The target is a protein of the gamma-glutamylcyclotransferase family, possibly one domain of a longer chain. Its binding site spans helices and loops, and the binder is a nanobody (VHH) of 113 residues.

Target sequence: MHHVFVYGTLRKEQTNAHYMQSAICIADKAWTYGKLFDTNEGYPAMTYSSEEKVYGEVYEVNDDILSKLDELEEYTGNAETDLYDRITQTVYVADREIEAYVYLAQDKNMLKKVIISGDWLKYQQGK

Starting nanobody: DVQLQASGGGSVQAGGSLRLSCVASQNVSDFVSMGWYRQVPGSQRERVALIRGGYKYYAGSVEGRFTISRDNAKNSIYLQMNNLKPEDSAVYYCRALNFDTYWGQGTQVTVSS

The two are predicted to dock like this:
Amino acid sequence: MHHVFVYGTLRKEQTNAHYMQSAICIADKAWTYGKLFDTNEGYPAMTYSSEEKVYGEVYEVNDDILSKLDELEEYTGNAETDLYDRITQTVYVADREIEAYVYLAQDKNMLKKVIISGDWLKYQQGK
Amino acid sequence: DVQLQASGGGSVQAGGSLRLSCVASQNVSDFVSMGWYRQVPGSQRERVALIRGGYKYYAGSVEGRFTISRDNAKNSIYLQMNNLKPEDSAVYYCRALNFDTYWGQGTQVTVSS
């Protein structure tokens, strides 16, 4: 089993939430250090930041679900050709820490507009 | 139950052009992404070009020479390959993703020097 932090279309009630249908949501309010961007294609992308926060959810997933997430994010482990990199990062839930996978953008051409709030759902509500 | 049929491969001299086509059995707008991958014997399949909504990606080795496009009315994607090099010789595969990944059967491209 793996822990995955999701911040965009994989979140509850978002366009790809069905990827998480058989996963266990272990935190529905979490954050990690990062900077969030709108790609202007209907999904966000995240980069690392030691100062800014990205809000999301943490799921426990098996190997099969993780493999499908890697396919969705175009992650193979080859940094030269991958759209997103999958890294392990500390995620904060209330007063505890969880080590989880996070998908970070590899192609800076995806990074169109900064989402100041760091929260994809809040950003979409304010559109 | 998704079928992808790739075509348009063949043999050309270096500097030549080919146009690959991939026809899907359902609306191509229903996929999260579609793209072209290639494989030479003994190597892993590599991403060549990808279309994901309005976003297009190209491998560095083909940037400026290859163009991916989508025609929703014909349920197709295409790969226009210009200024072909011997290094472009491979079996080219069409791929579509909508939770499950679907592959076409591949079409051989051979570029002679």

On the target, the site includes helical residues H18, Y19, K68, E71 and L72, and loop residues E41, Y43, E74, T81, L83 and D107. The starting binder lays CDR3 against the helices and CDR2 mainly against the loops, while its S33, Y37, R47 and R95 make polar contacts with target E74. Numbering is sequential along each chain and follows no antibody scheme. All structures and outcomes are computed rather than measured, so every statement about binding is a prediction from a modeled interface.

Trial 1 introduces G53Y and Y55H in CDR2 of the starting binder, and predicted affinity rises sharply. G53 only grazes target E41, whereas Y53 hydrogen bonds to target N16 and packs against target Y43. At position 55, tyrosine's contacts with target L83, D107 and M110 give way to a histidine that stays against target E41 and hydrogen bonds to target Y43. Binder R52 also gains a salt bridge with target E73, although several contacts with target E74 disappear. This trial cannot divide the credit between the mutations, and both are carried forward.

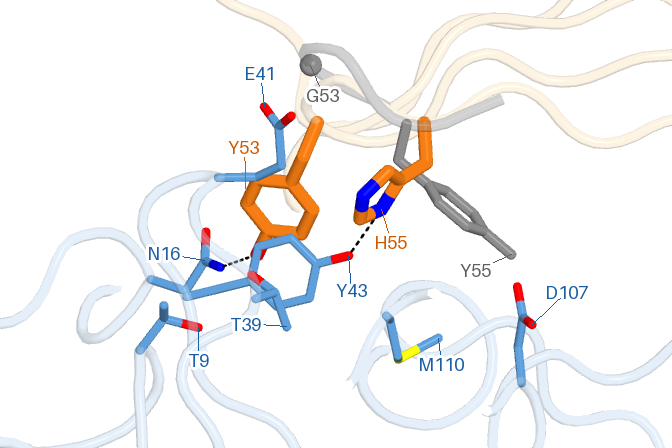
G53Y and Y55H near target N16, E41, Y43 and D107, with old side chains in gray, new ones in orange and target residues in blue. Throughout, dashed lines are the polar contacts of just the one model drawn; the description keeps to bonds found in a majority of the models.

Trial 2 makes Y57G in CDR2, for a clear predicted gain. The tyrosine rests on target L83, while the glycine merely brushes target D107. Elsewhere, binder S33 recovers its hydrogen bond to target E74, and framework residue R47 packs on target T81 and forms a salt bridge with target D82. Binder H55 now hydrogen bonds to target D107 and lies against target L83, N109 and M110. Removing the ring may let these neighbors settle more favorably. Y57G joins the best design so far.

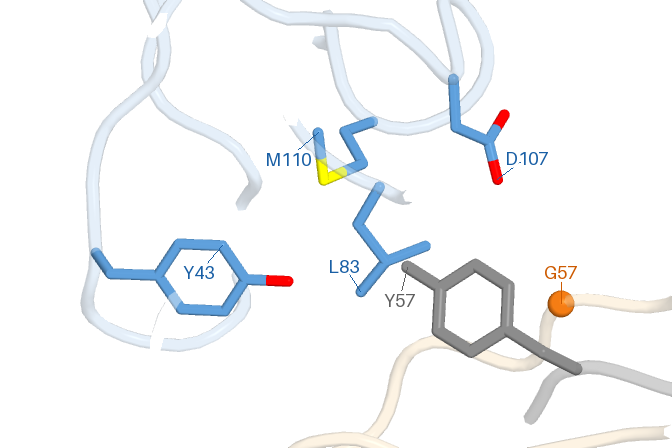
Y57G with target Y43, L83, D107 and M110.

In trial 3, H55K brings a large predicted loss. Lysine packs only on target E41, giving up the histidine's hydrogen bond to target D107 and its packing on target L83, N109 and M110. A positive charge might seem suited to this acidic neighborhood, but no salt bridge forms, and the flexible chain appears to be a poor substitute for a compact ring. H55 stays.

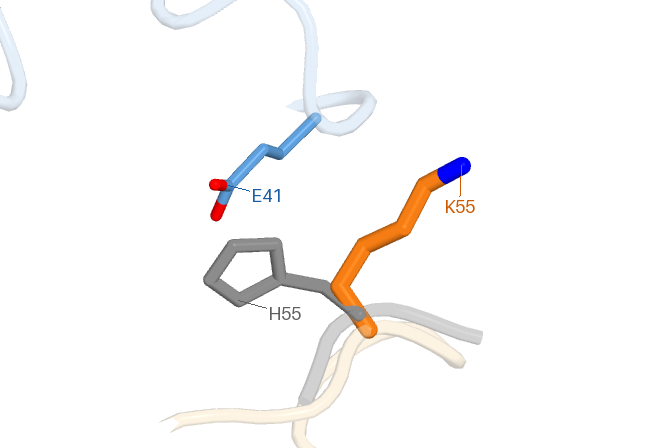
H55K beside target E41, with the old binder laid onto the new pose.

Trial 4 combines L97G and F99Y in CDR3, and predicted affinity falls steeply. Beforehand, binder L97 packs on target E71, and F99 sits against target H18, Y19 and K68. The mutant cannot be placed on the target with confidence, so its contacts are unknown. Lost leucine packing, a more flexible loop or a poorly accommodated hydroxyl could each contribute. Neither mutation is kept.

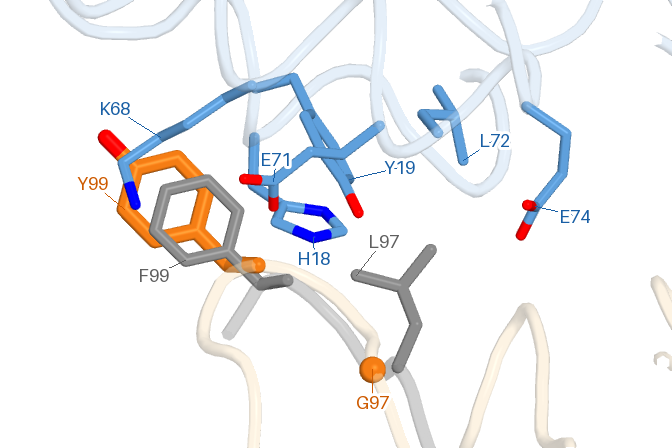
L97G and F99Y with target H18, Y19, K68 and E71.

Trial 5 makes the reversion Y53G, with a large predicted loss. The hydrogen bond to target N16 and the packing on target Y43 both vanish, leaving only a faint touch on target E41. Because position 53 changes alone, the result shows that its tyrosine matters in the best design so far, and suggests that it contributed in trial 1. Y53 is retained.

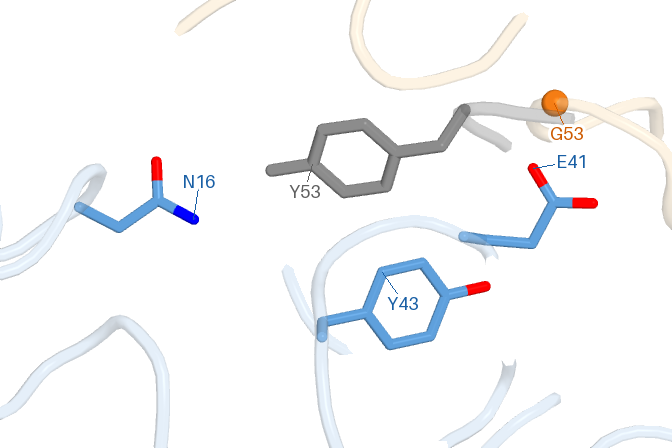
Y53G with target N16, E41 and Y43.

Trial 6 pairs L50M in CDR2 with D100H in CDR3, and predicted affinity drops substantially. Methionine keeps the leucine's contact with target L83 but not that with target E74. Histidine barely reaches target K68, with which the aspartate forms a salt bridge. Losing that charge pair is a plausible cause, though the two effects are not separated. Both mutations are discarded.

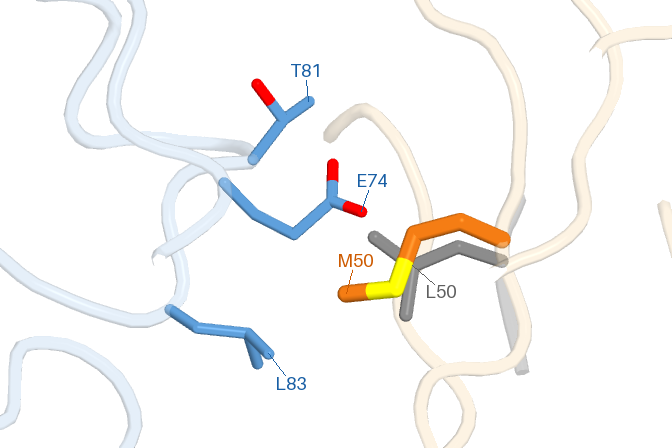
L50M with target E74, T81 and L83.

With L50V in trial 7, predicted affinity is essentially unchanged. Valine, like methionine, packs on target L83 and loses target E74, while binder R47 and G60 gain hydrogen bonds to the backbone of target E74 and E80, respectively. Packing on target E74 from position 50 thus seems dispensable, or at least replaceable, and its loss alone is unlikely to explain trial 6. The best design so far keeps L50.

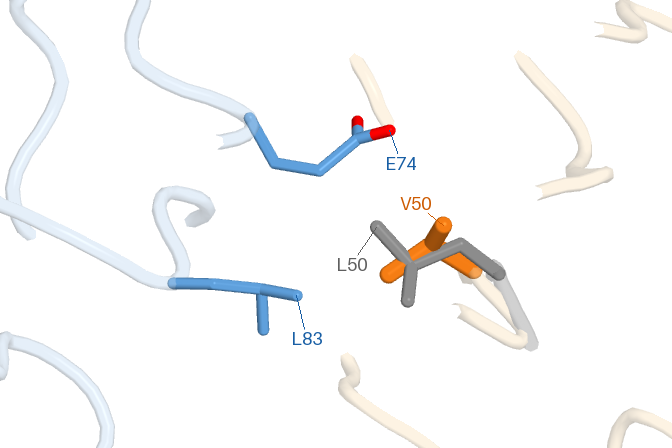
L50V with target E74 and L83.

Trial 8 tests Y53S, and the predicted loss is large. Serine packs on target E41 but makes neither of the tyrosine's contacts with target N16 and Y43. A hydroxyl is evidently not enough, probably because it needs the ring to carry it far enough from the backbone. The mutation is dropped.

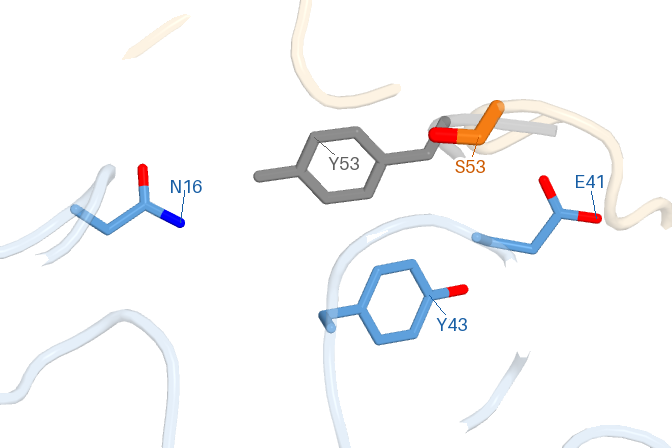
Y53S with target N16, E41 and Y43.

In trial 9, Y53I also lowers predicted affinity sharply. No reliable pose emerges, so the new contacts cannot be read. Isoleucine offers hydrophobic bulk, but it has neither a polar group for target N16 nor a flat ring for target Y43, which may account for the result. Y53 remains.

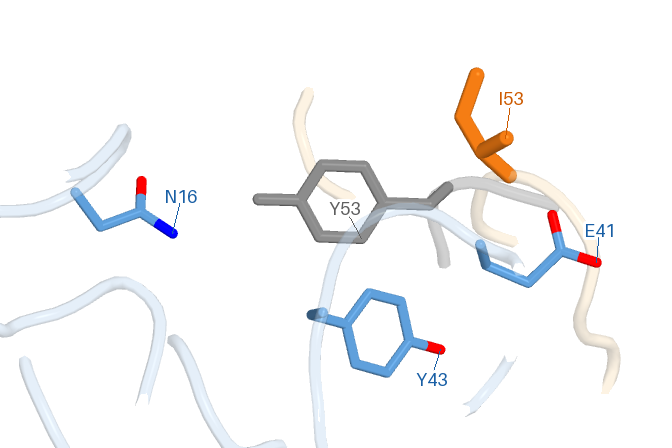
Y53I with target N16, E41 and Y43.

Trial 10 introduces L50E, giving a large predicted loss. The complex is again too uncertain to interpret. The original leucine lies against target E74 and L83, so a glutamate there would presumably put a negative charge beside both another carboxylate and a nonpolar side chain. It is not adopted.

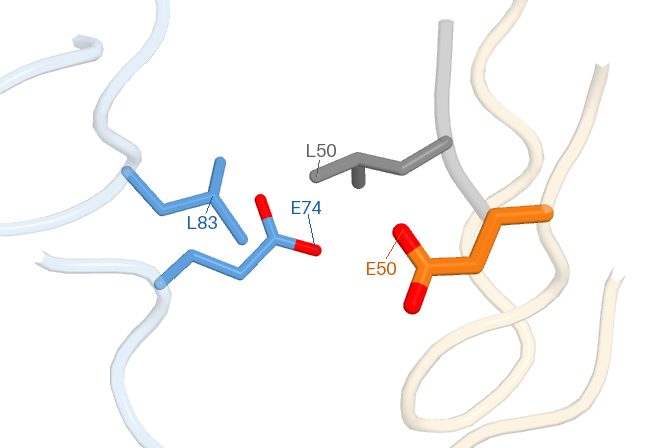
L50E with target E74 and L83.

Trial 11 combines S33Y in CDR1 with L50F, and predicted affinity falls far below that of the best design so far. Y33 packs on target E74 in place of the serine's hydrogen bond, and F50 touches only target L83. Some new polar contacts appear, but binder R47 loses target T81 and D82, and binder G54 loses its backbone hydrogen bond to target E41. Two added rings may crowd this region, although neither can be blamed individually. Both are set aside.

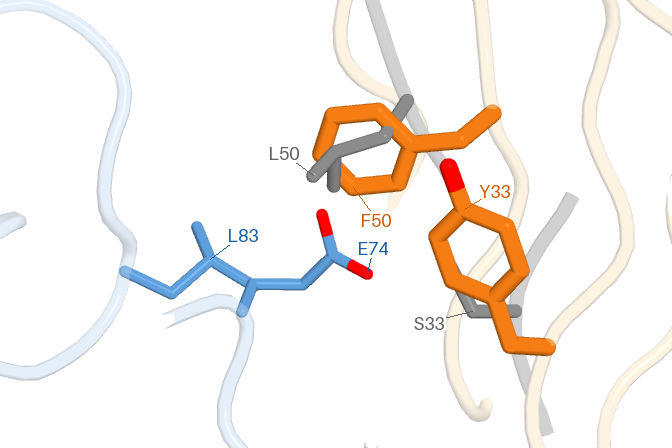
S33Y and L50F with target E74 and L83.

In trial 12, S33D and K56R together produce a large predicted loss. Binder S33 hydrogen bonds to target E74 and binder K56 in CDR2 hardly meets target D107, but the mutant yields no trustworthy pose for comparison. Repulsion between the new aspartate and target E74 is a reasonable inference, though the arginine may also play a part. Neither is carried forward.

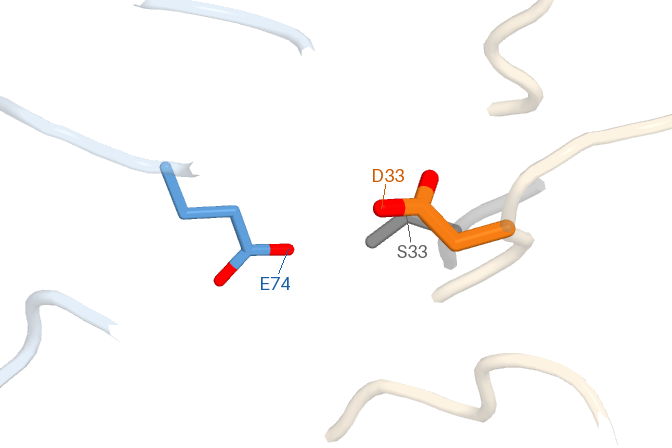
S33D with target E74.

Trial 13 makes L97F, and predicted affinity clearly falls. Phenylalanine extends the leucine's packing on target E71 to target Y19 and L72, and binder R95 gains a salt bridge with target E71. These added contacts do not explain the loss, and they show that touching more of the target need not improve a design. L97 stays.

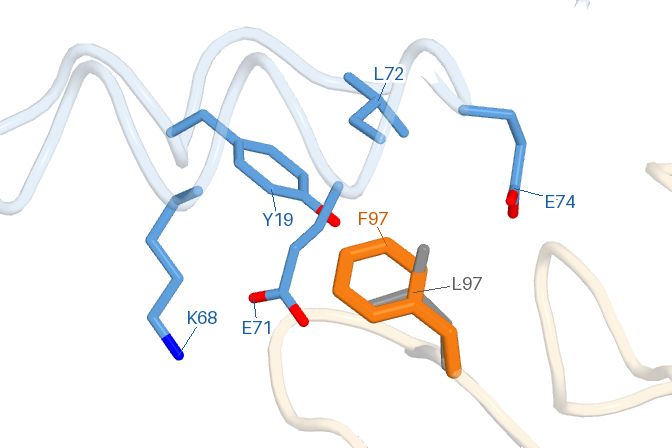
L97F with target Y19, E71 and L72.

G57H, in trial 14, gives a clear predicted loss. Where glycine only skims target D107, histidine packs on target L83, as the starting tyrosine does. The contacts gained in trial 2, from binder S33 to target E74 and from binder R47 to target T81 and D82, disappear again. Both rings tried here therefore seem to gain local packing at the expense of the surrounding fit. G57 is kept.

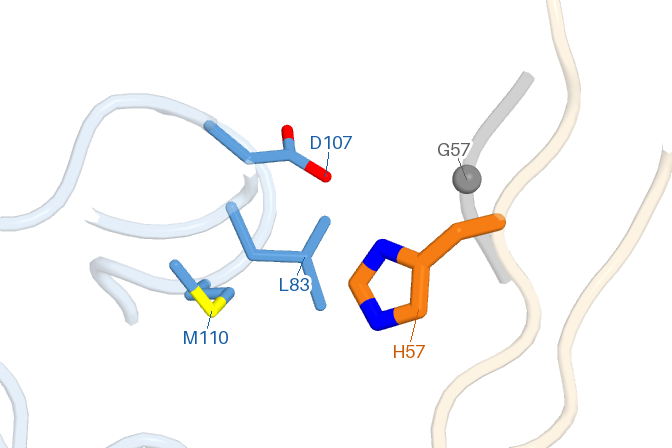
G57H with target L83, D107 and M110.

Trial 15 tests Y53W, and predicted affinity drops steeply. Tryptophan preserves the packing on target Y43 but lacks the hydrogen bond to target N16. Taken with glycine, serine and isoleucine, this suggests that the position needs both an aromatic ring and a correctly placed hydroxyl. The tyrosine is retained.

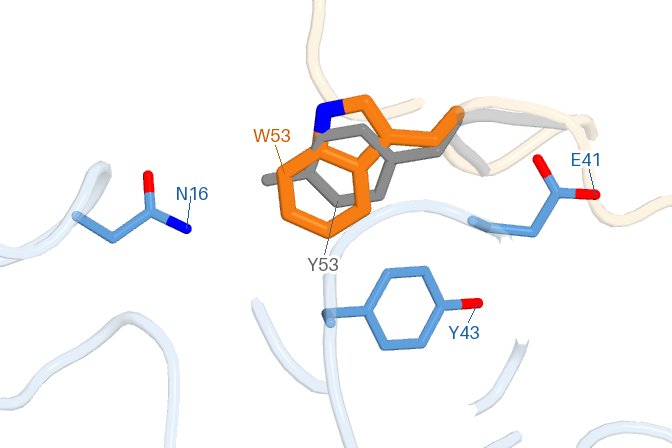
Y53W with target N16, E41 and Y43.

Trial 16 makes R52Y in CDR2, and the result is a clear predicted gain. Tyrosine gives up the arginine's salt bridge with target E73, but keeps the hydrogen bond to the backbone of target L72 and the packing on target L83. It adds packing on target Y43, L72 and E74, while binder H55 slips off target L83. A ring that fills this partly hydrophobic space and still donates a hydrogen bond appears to be worth more than the charge pair. R52Y enters the best design so far.

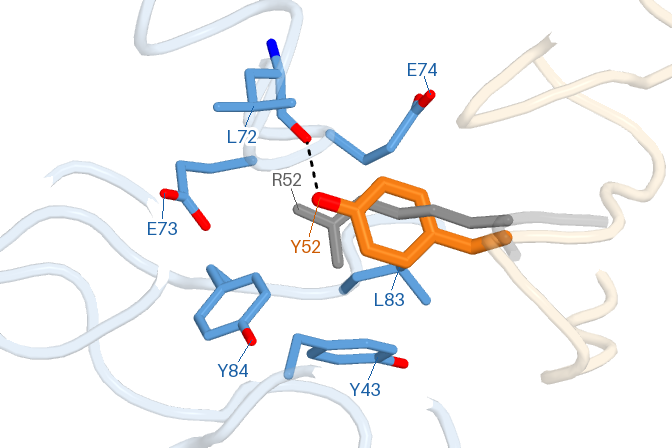
R52Y with target Y43, L72, E73, E74 and L83.

Trial 17 pairs H55T with D100Q, for a large predicted loss. Threonine hydrogen bonds to target Y43 but abandons the histidine's contacts with target D107, N109 and M110. Neutral glutamine scarcely touches target K68, so the salt bridge is lost. Binder L50 also loses target L83, and binder G54 loses target E41. Either mutation could be responsible, and neither is kept.

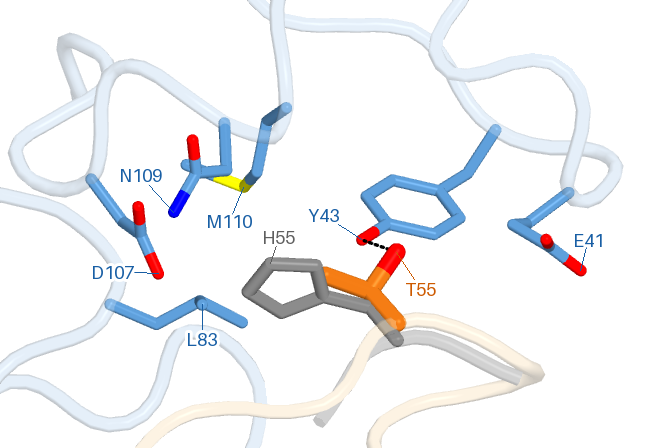
H55T with target Y43, D107, N109 and M110.

The best design overall is that of trial 16, which carries R52Y, G53Y, Y55H and Y57G, all in CDR2. Its interface is modeled with confidence, and its predicted gain over the starting nanobody is large.

Final sequence: DVQLQASGGGSVQAGGSLRLSCVASQNVSDFVSMGWYRQVPGSQRERVALIYYGHKGYAGSVEGRFTISRDNAKNSIYLQMNNLKPEDSAVYYCRALNFDTYWGQGTQVTVSS

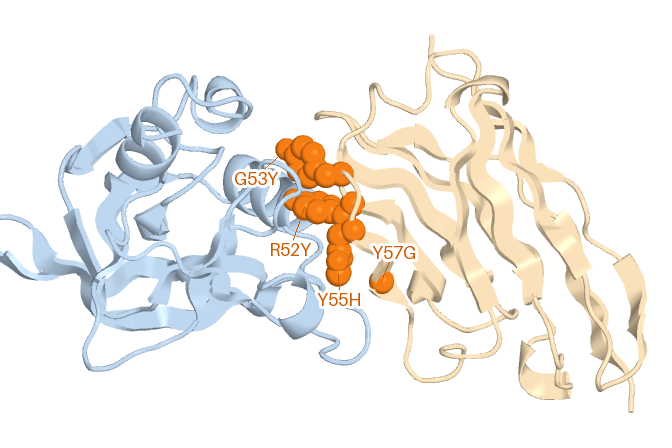
The final complex, with the target in pale blue, the binder in pale orange and side chains that differ from the start as orange spheres.

Against this target, the predictions favor two tyrosines in CDR2: Y52 to pack among target Y43, L72, E74 and L83 and bond to the L72 backbone, and Y53 to rest on target Y43 and reach target N16. They favor histidine at binder position 55, facing target D107, N109 and M110, glycine at 57, and leucine or valine at 50 against target L83. Target E74 is served by binder S33 and R95. On the helices, the preferred CDR3 keeps L97 on target E71, F99 against target H18, Y19 and K68, and D100 paired with target K68, although positions 33, 99 and 100 are varied only in combination with others. The predictions disfavor replacing Y53, lysine at 55, rings at 57, phenylalanine at 97, and an acidic side chain near target E74, most clearly at binder position 50.